A phenylalanine projects from a helix of the target, a plasmid stabilization system protein of the Chryseobacterium group, with acidic residues nearby and lysines on the next helix. The binder is a nanobody that meets this surface with all three of its loops, CDR1 to CDR3. Structures and outcomes here are computed: prediction, not experiment, settles each comparison.

Target: MAYKIVLSPKAEIEISDAFYYYSRFSKSAAKSFKKQLSDSYRKIRQNPFFEKKYYNVRILPFSKYPYIILFRVDETAKKVFVLSVFCTHQNPEKYP

Starting nanobody: QVQLVETGGGLVQAGGSLRLSCATSGFTVRASDAGWYRQAPGKERELVASISAFGDIKYADSVKGRFTISRDNAKNTISLEMNSLKPDDTAVYYCNIRSIAQMDENNWGQGTQVTVSS

This is the structural model for those sequences.
Amino acid sequence: MAYKIVLSPKAEIEISDAFYYYSRFSKSAAKSFKKQLSDSYRKIRQNPFFEKKYYNVRILPFSKYPYIILFRVDETAKKVFVLSVFCTHQNPEKYP
Amino acid sequence: QVQLVETGGGLVQAGGSLRLSCATSGFTVRASDAGWYRQAPGKERELVASISAFGDIKYADSVKGRFTISRDNAKNTISLEMNSLKPDDTAVYYCNIRSIAQMDENNWGQGTQVTVSS
Repeated sequence: MAYKIVLSPKAEIEISDAFYYYSRFSKSAAKSFKKQLSDSYRKIRQNPFFEKKYYNVRILPFSKYPYIILFRVDETAKKVFVLSVFCTHQNPEKYP
Repeated sequence: QVQLVETGGGLVQAGGSLRLSCATSGFTVRASDAGWYRQAPGKERELVASISAFGDIKYADSVKGRFTISRDNAKNTISLEMNSLKPDDTAVYYCNIRSIAQMDENNWGQGTQVTVSS
């Protein structure tokens, strides 16, 4: 059974802002971002045990966009709690 | 948790106007595809108007020129302005929103009754 994704309010806003950012350049850019997000969600739902960054927080970076998904896994509930989806910079101290 | 609440329904005489509003929480309407649907008793739910995340708007032929869908990003609401109402517009009206952040999962409100008397 696949995991259910649950978004934090922070992650919802961050995704919406990213989508809007790319849509100002073109519909194609925004659609590509959406596809990267959808593909990442699919991977996490099927097998969420990606590399831990710290404590119980795991990461999955986008392959073609400078964004990282931060999430935690609740195996008992079969849920993945997406904590943040943020734009990566050269300064990792800005990571949540 | 995602929540949608429709308001603005009621009883109106033919030729009158109503404005429906869909208040949303748990996601942002700016990055969503949204629409208004209606269902009369004994009939299937049908699309009335839609607005995409890119602002593309479509209307059912039966309401074109009379209804206007709009999105207010600051208030996080979707609205349907209904003018020149006809008895055939009588139905329960439902808001539907699909956020890209929520993997385009359909989210429905509980509906608001619109009744147009002749």

Numbering runs sequentially along each chain, following no antibody scheme. The starting nanobody serves as the current lead until displaced.

The first mutant is R30V+F54W. In CDR1, R30 forms a salt bridge with target D17 and rests on Y20; in CDR2, F54 lies among target F19, S23, K27, A30 and K31. The mutant is predicted to bind far less avidly than the current lead. No reliable pose emerges, so the lost charge and the bulkier ring both remain suspects.

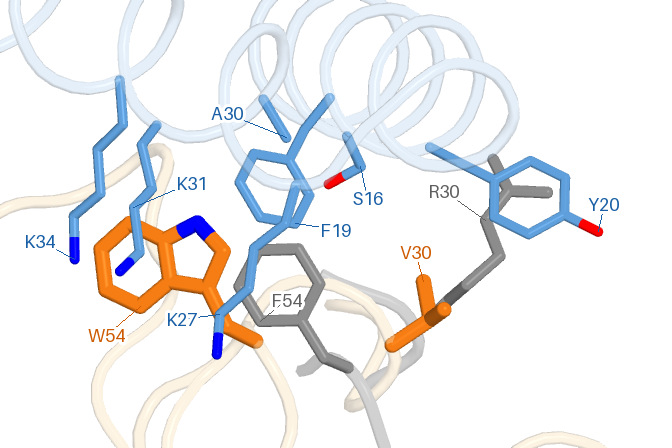
R30V+F54W near target F19, Y20 and K27, with old side chains gray, new ones orange and target residues blue. The close-ups each come from a single predicted structure, whose polar contacts are dashed; the text goes by what most predictions agree on, which may be fewer bonds.

A31Q+A53W enlarges two alanines that touch target F19, the first also touching S16. Incorporating it is expected to reduce affinity sharply. The complex cannot be placed with confidence; space around target F19 may be limited.

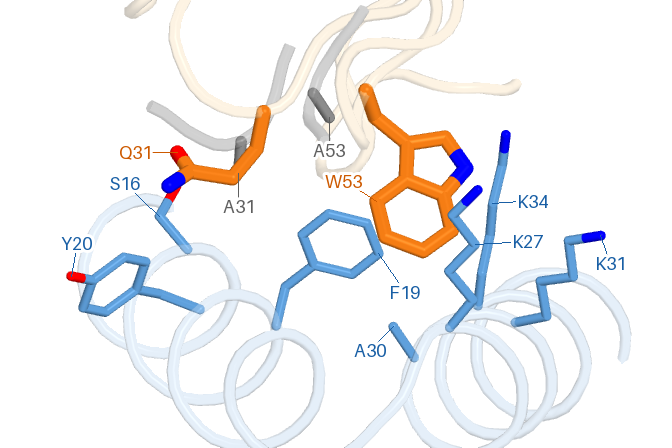
A31Q+A53W beside target S16 and F19.

R30Y+D56I replaces the salt-bridge partners of target D17 and K27. This binder should, by prediction, hold about as avidly as the current lead, which stays. Y30 hydrogen-bonds to target D17 and contacts S16 and Y20, while I56 finds no steady partner. Tyrosine apparently covers much of arginine's role.

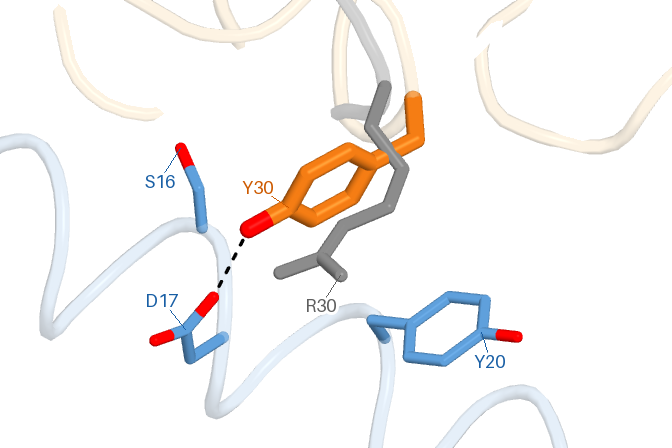
R30Y with target S16, D17 and Y20.

R30K+S99R alters the partner of target D17 and a CDR3 serine hydrogen-bonded to target E12. The mutant is computed to be a better binder and becomes the current lead. K30 retains target D17 and Y20, and R99 lies against target E12 in a salt bridge. The added charge pair plausibly helps, although neither replacement is tested alone.

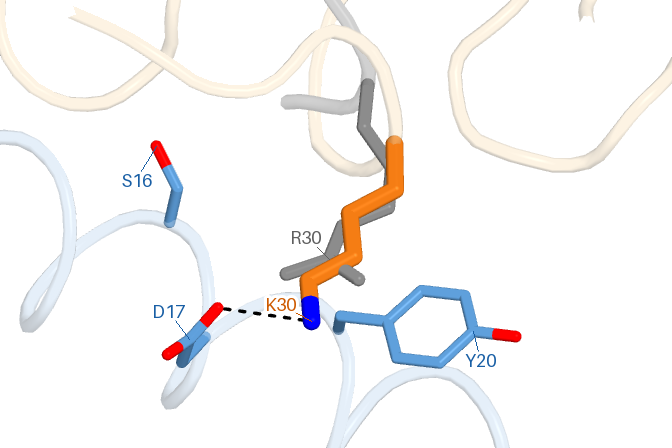
R30K with target S16, D17 and Y20.

G26D+A53L changes residues that only graze target E12 and F19, respectively. With it applied, predicted binding is reduced. D26 makes no lasting contact, and L53 settles against target F19. These contacts do not explain the loss.

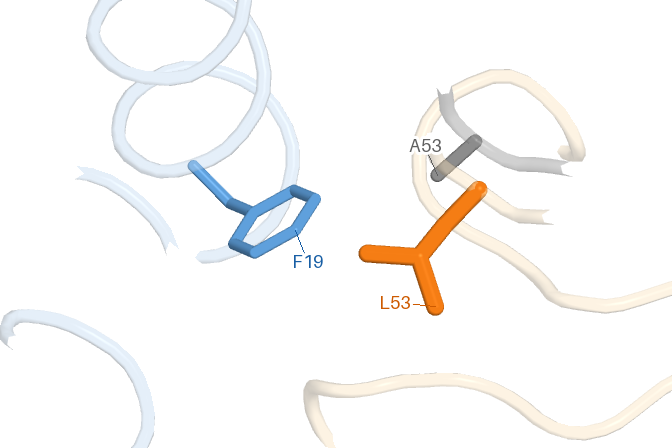
A53L beside target F19.

A101G+D104L lies in CDR3. A101 nestles against target E12 and I15, with a backbone hydrogen bond to Y41, while D104 pairs with target K34. The mutant is predicted to bind far less avidly. Its pose is uncertain; a loosened loop, a missing methyl group or the lost salt bridge could be responsible.

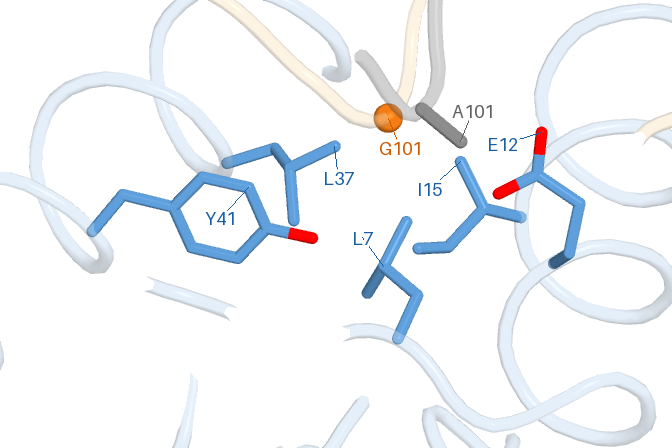
A101G amid target E12, I15 and Y41.

T28L+A101D changes the same alanine and a CDR1 threonine that brushes target I13 and S16. Incorporating it is expected to cut affinity severely. No dependable structure results, but a carboxylate would probably be ill suited beside acidic E12 and nonpolar I15 of the target.

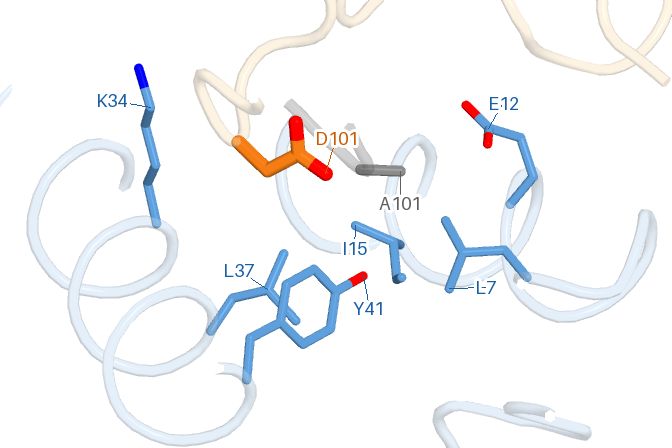
A101D, laid onto the earlier design's pose, near target E12, I15 and Y41.

F54Q+A101L replaces the ring against target F19 and the alanine against target I15. This binder is modelled as holding far less avidly, again without a trustworthy pose. Three mutants with different residues at 101 now suggest a close fit for alanine, though each carries a second replacement.

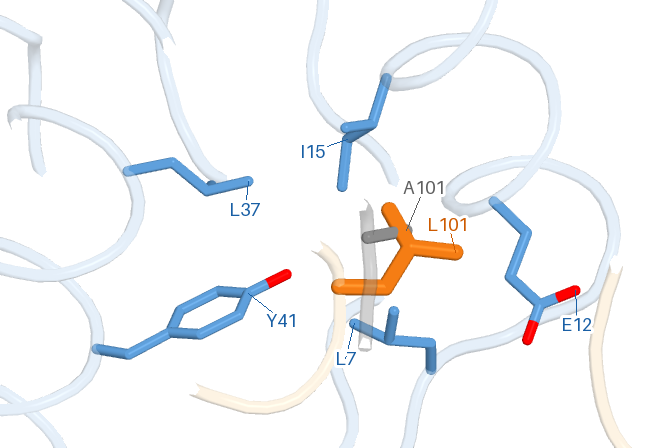
A101L amid target L7, I15, L37 and Y41.

K30L+F54L puts leucines in place of the lysine paired with target D17 and the ring on target F19. The mutant is computed to be about as good a binder as the current lead, which stays. L30 keeps target Y20, and L54 covers much the same patch as before. New salt bridges, from D33 to target K34 and D104 to target R45, may offset the one lost.

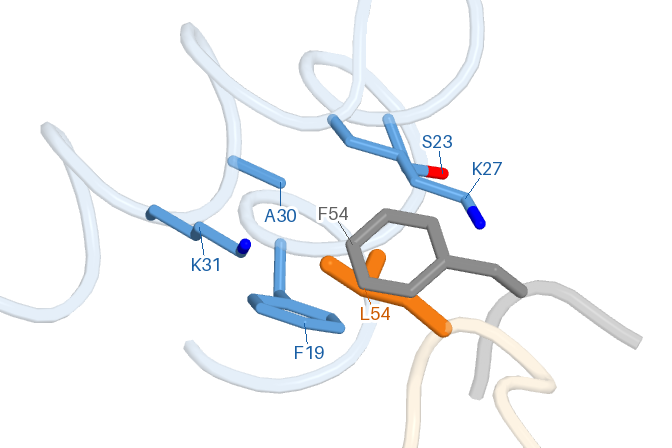
F54L among target F19, K27, A30 and K31.

F54M+R99I changes that ring again, along with the arginine paired with target E12. With it applied, predicted binding is roughly maintained, and the current lead stands. M54 contacts target F19, K27, A30 and K31, whereas I99 scarcely reaches target E12. Neither the ring nor this salt bridge seems essential in this background.

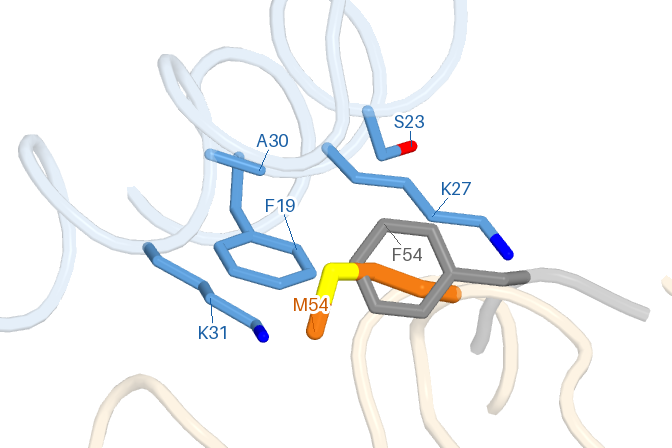
F54M among target F19, K27, A30 and K31.

F54E+I100V exchanges the ring beside target F19 and K27 for an acid and shortens a CDR3 residue touching target F19 and K34. The mutant is predicted to bind more avidly and becomes the current lead. V100 keeps both contacts. E54 lies along the old patch and pairs with target K34, as does binder D33, while D56 gains target K31. The lysines probably favor a partner that both packs against their stems and complements their charge.

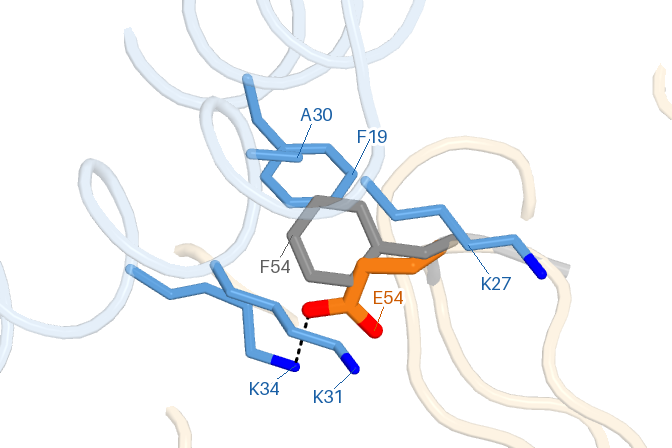
F54E, with the old binder laid onto the new pose, near target F19, K27, K31 and K34.

K30R+Q102R restores arginine opposite target D17 and replaces a CDR3 glutamine that touches target L7 and hydrogen-bonds to the backbone of I5. Incorporating it is expected to boost affinity, and it becomes the current lead. R30 keeps the lysine's contacts. R102 rests on target L7, hydrogen-bonds to its backbone and forms a salt bridge with target E12, making it the likelier contributor.

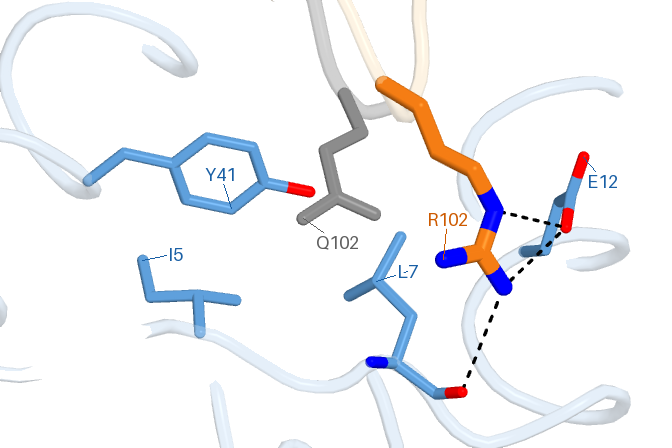
Q102R with target I5, L7 and E12.

T28L+E54F replaces a threonine that skims target S16 and the glutamate paired with target K34. This binder should, by prediction, hold far less avidly. L28 now presses on target S16 and F54 regains its patch, but the glutamate's salt bridge disappears, along with that between D56 and target K31. Extra packing seems a poor substitute for those charge pairs.

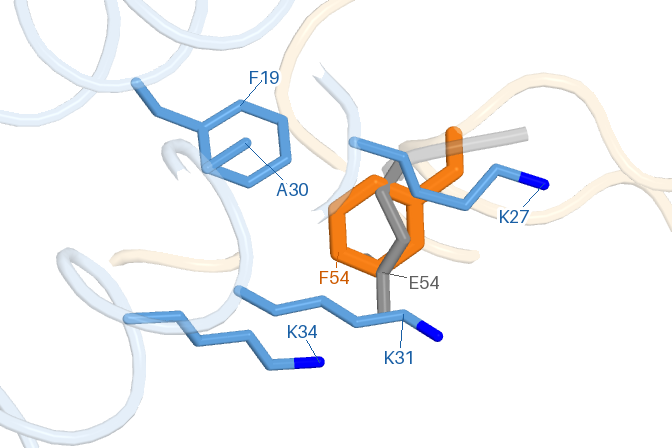
E54F among target F19, K27, K31 and K34.

A53Y+R99Y places tyrosines at positions contacting target F19 and E12, respectively. The mutant is computed to be a far worse binder. Y53 spreads over target F19, S23 and A30, Y99 has no stable contact, and binder D33 and E54 both lose target K34. Bulk at 53 may displace the neighboring acids.

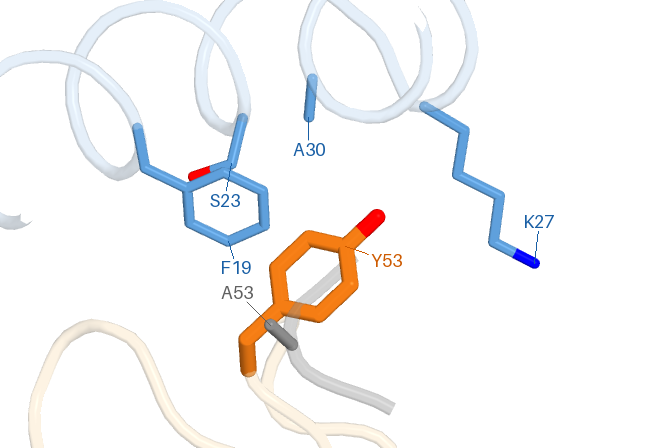
A53Y against target F19, S23 and A30.

R99S+M103D changes a partner of target E12 and a CDR3 methionine lying on target K34 and S38. With it applied, predicted binding is reduced. S99 hydrogen-bonds to target E12, D103 touches target Y41 and pairs with R45, and R102 loses its packing on target L7. The new salt bridge apparently cannot repay the losses.

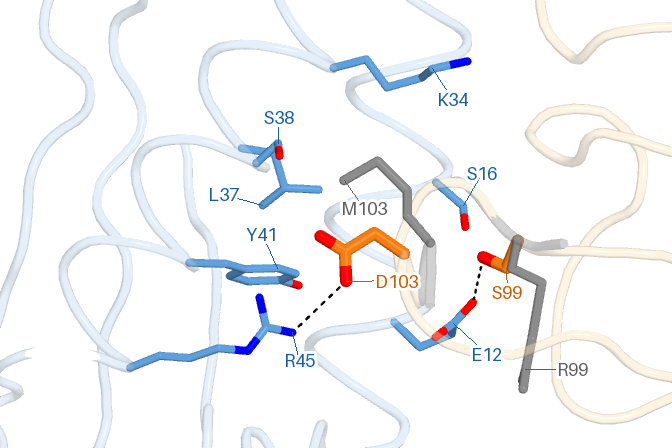
R99S+M103D with target E12, K34, Y41 and R45.

R30M+D56W replaces the arginine paired with target D17 and the aspartate paired with target K27 and K31. The mutant is predicted to bind less avidly. M30 touches only target Y20, and W56 only target K27, so the missing salt bridges are a likely cause.

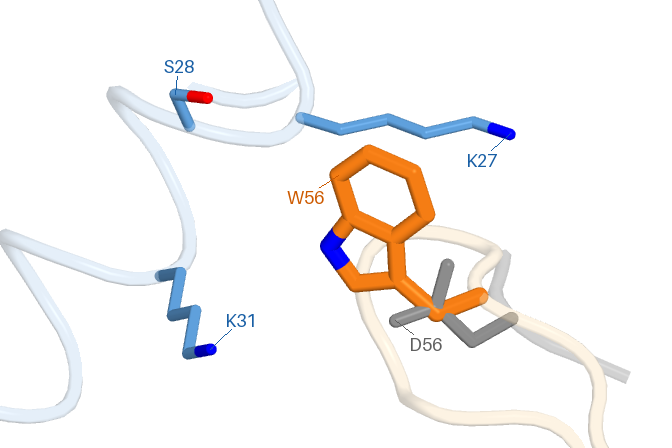
D56W near target K27 and K31.

T28S+R30L trims the threonine near target S16 and replaces the arginine on target D17 and Y20. Incorporating it is expected to lower affinity. S28 has no steady partner, and L30 keeps only target Y20. Losing the bridge to target D17 probably matters, although K30L+F54L tolerates that loss while gaining bridges elsewhere.

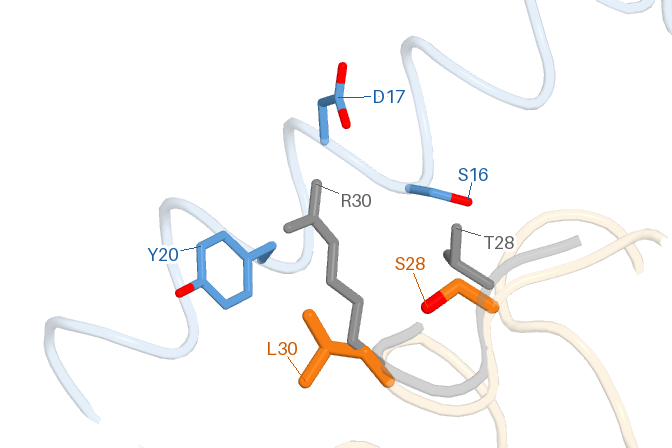
T28S+R30L with target S16, D17 and Y20.

E54F+M103L replaces two residues that both contact target K34. This binder is modelled as holding far less avidly. F54 returns to its patch without a salt bridge, L103 meets target S38 and Y41, and D104 loses target R45. Two large losses sharing E54F point to the glutamate's importance, without isolating it.

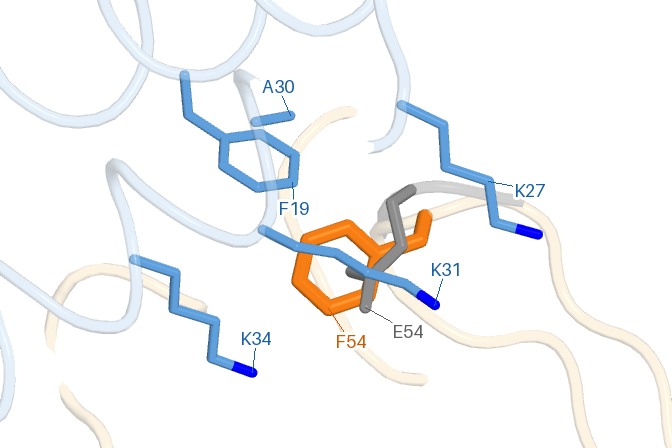
E54F beside target F19, K27, K31 and K34.

The best design overall is the current lead, which carries F54E+S99R+I100V+Q102R, with position 30 back at arginine. It is predicted to bind far better than the starting nanobody, through a confidently modelled interface.

Final nanobody: QVQLVETGGGLVQAGGSLRLSCATSGFTVRASDAGWYRQAPGKERELVASISAEGDIKYADSVKGRFTISRDNAKNTISLEMNSLKPDDTAVYYCNIRRVARMDENNWGQGTQVTVSS

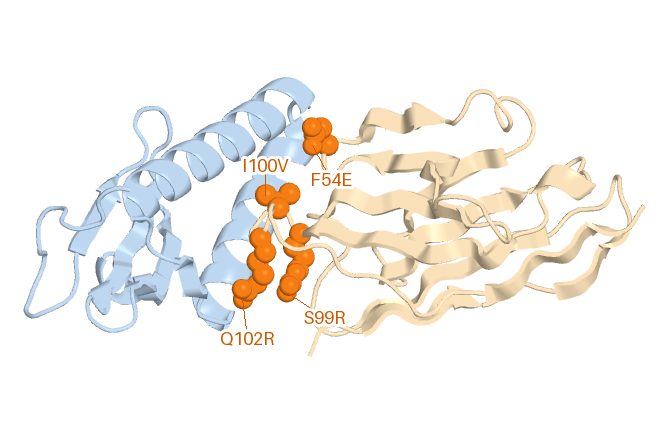
The final complex, with the target pale blue, the binder pale orange and side chains that differ from the start as orange spheres.

For this target, the predictions favor matched charges around a compact nonpolar center. Acids at binder positions 33, 54 and 56 meet the target's K27, K31 and K34 cluster, and D104 meets target R45. Arginines at 99 and 102 engage target E12, while arginine or lysine at 30 spans target D17 and Y20. Between them, alanines at 31, 53 and 101, valine at 100 and methionine at 103 fit against the target's helices. Because every replacement comes in a pair, these roles are inferred. The predictions disfavor bulk at 31 or 53, departures from alanine at 101 and, once the charge network is in place, trading its salt bridges for hydrophobic contact, especially at 54.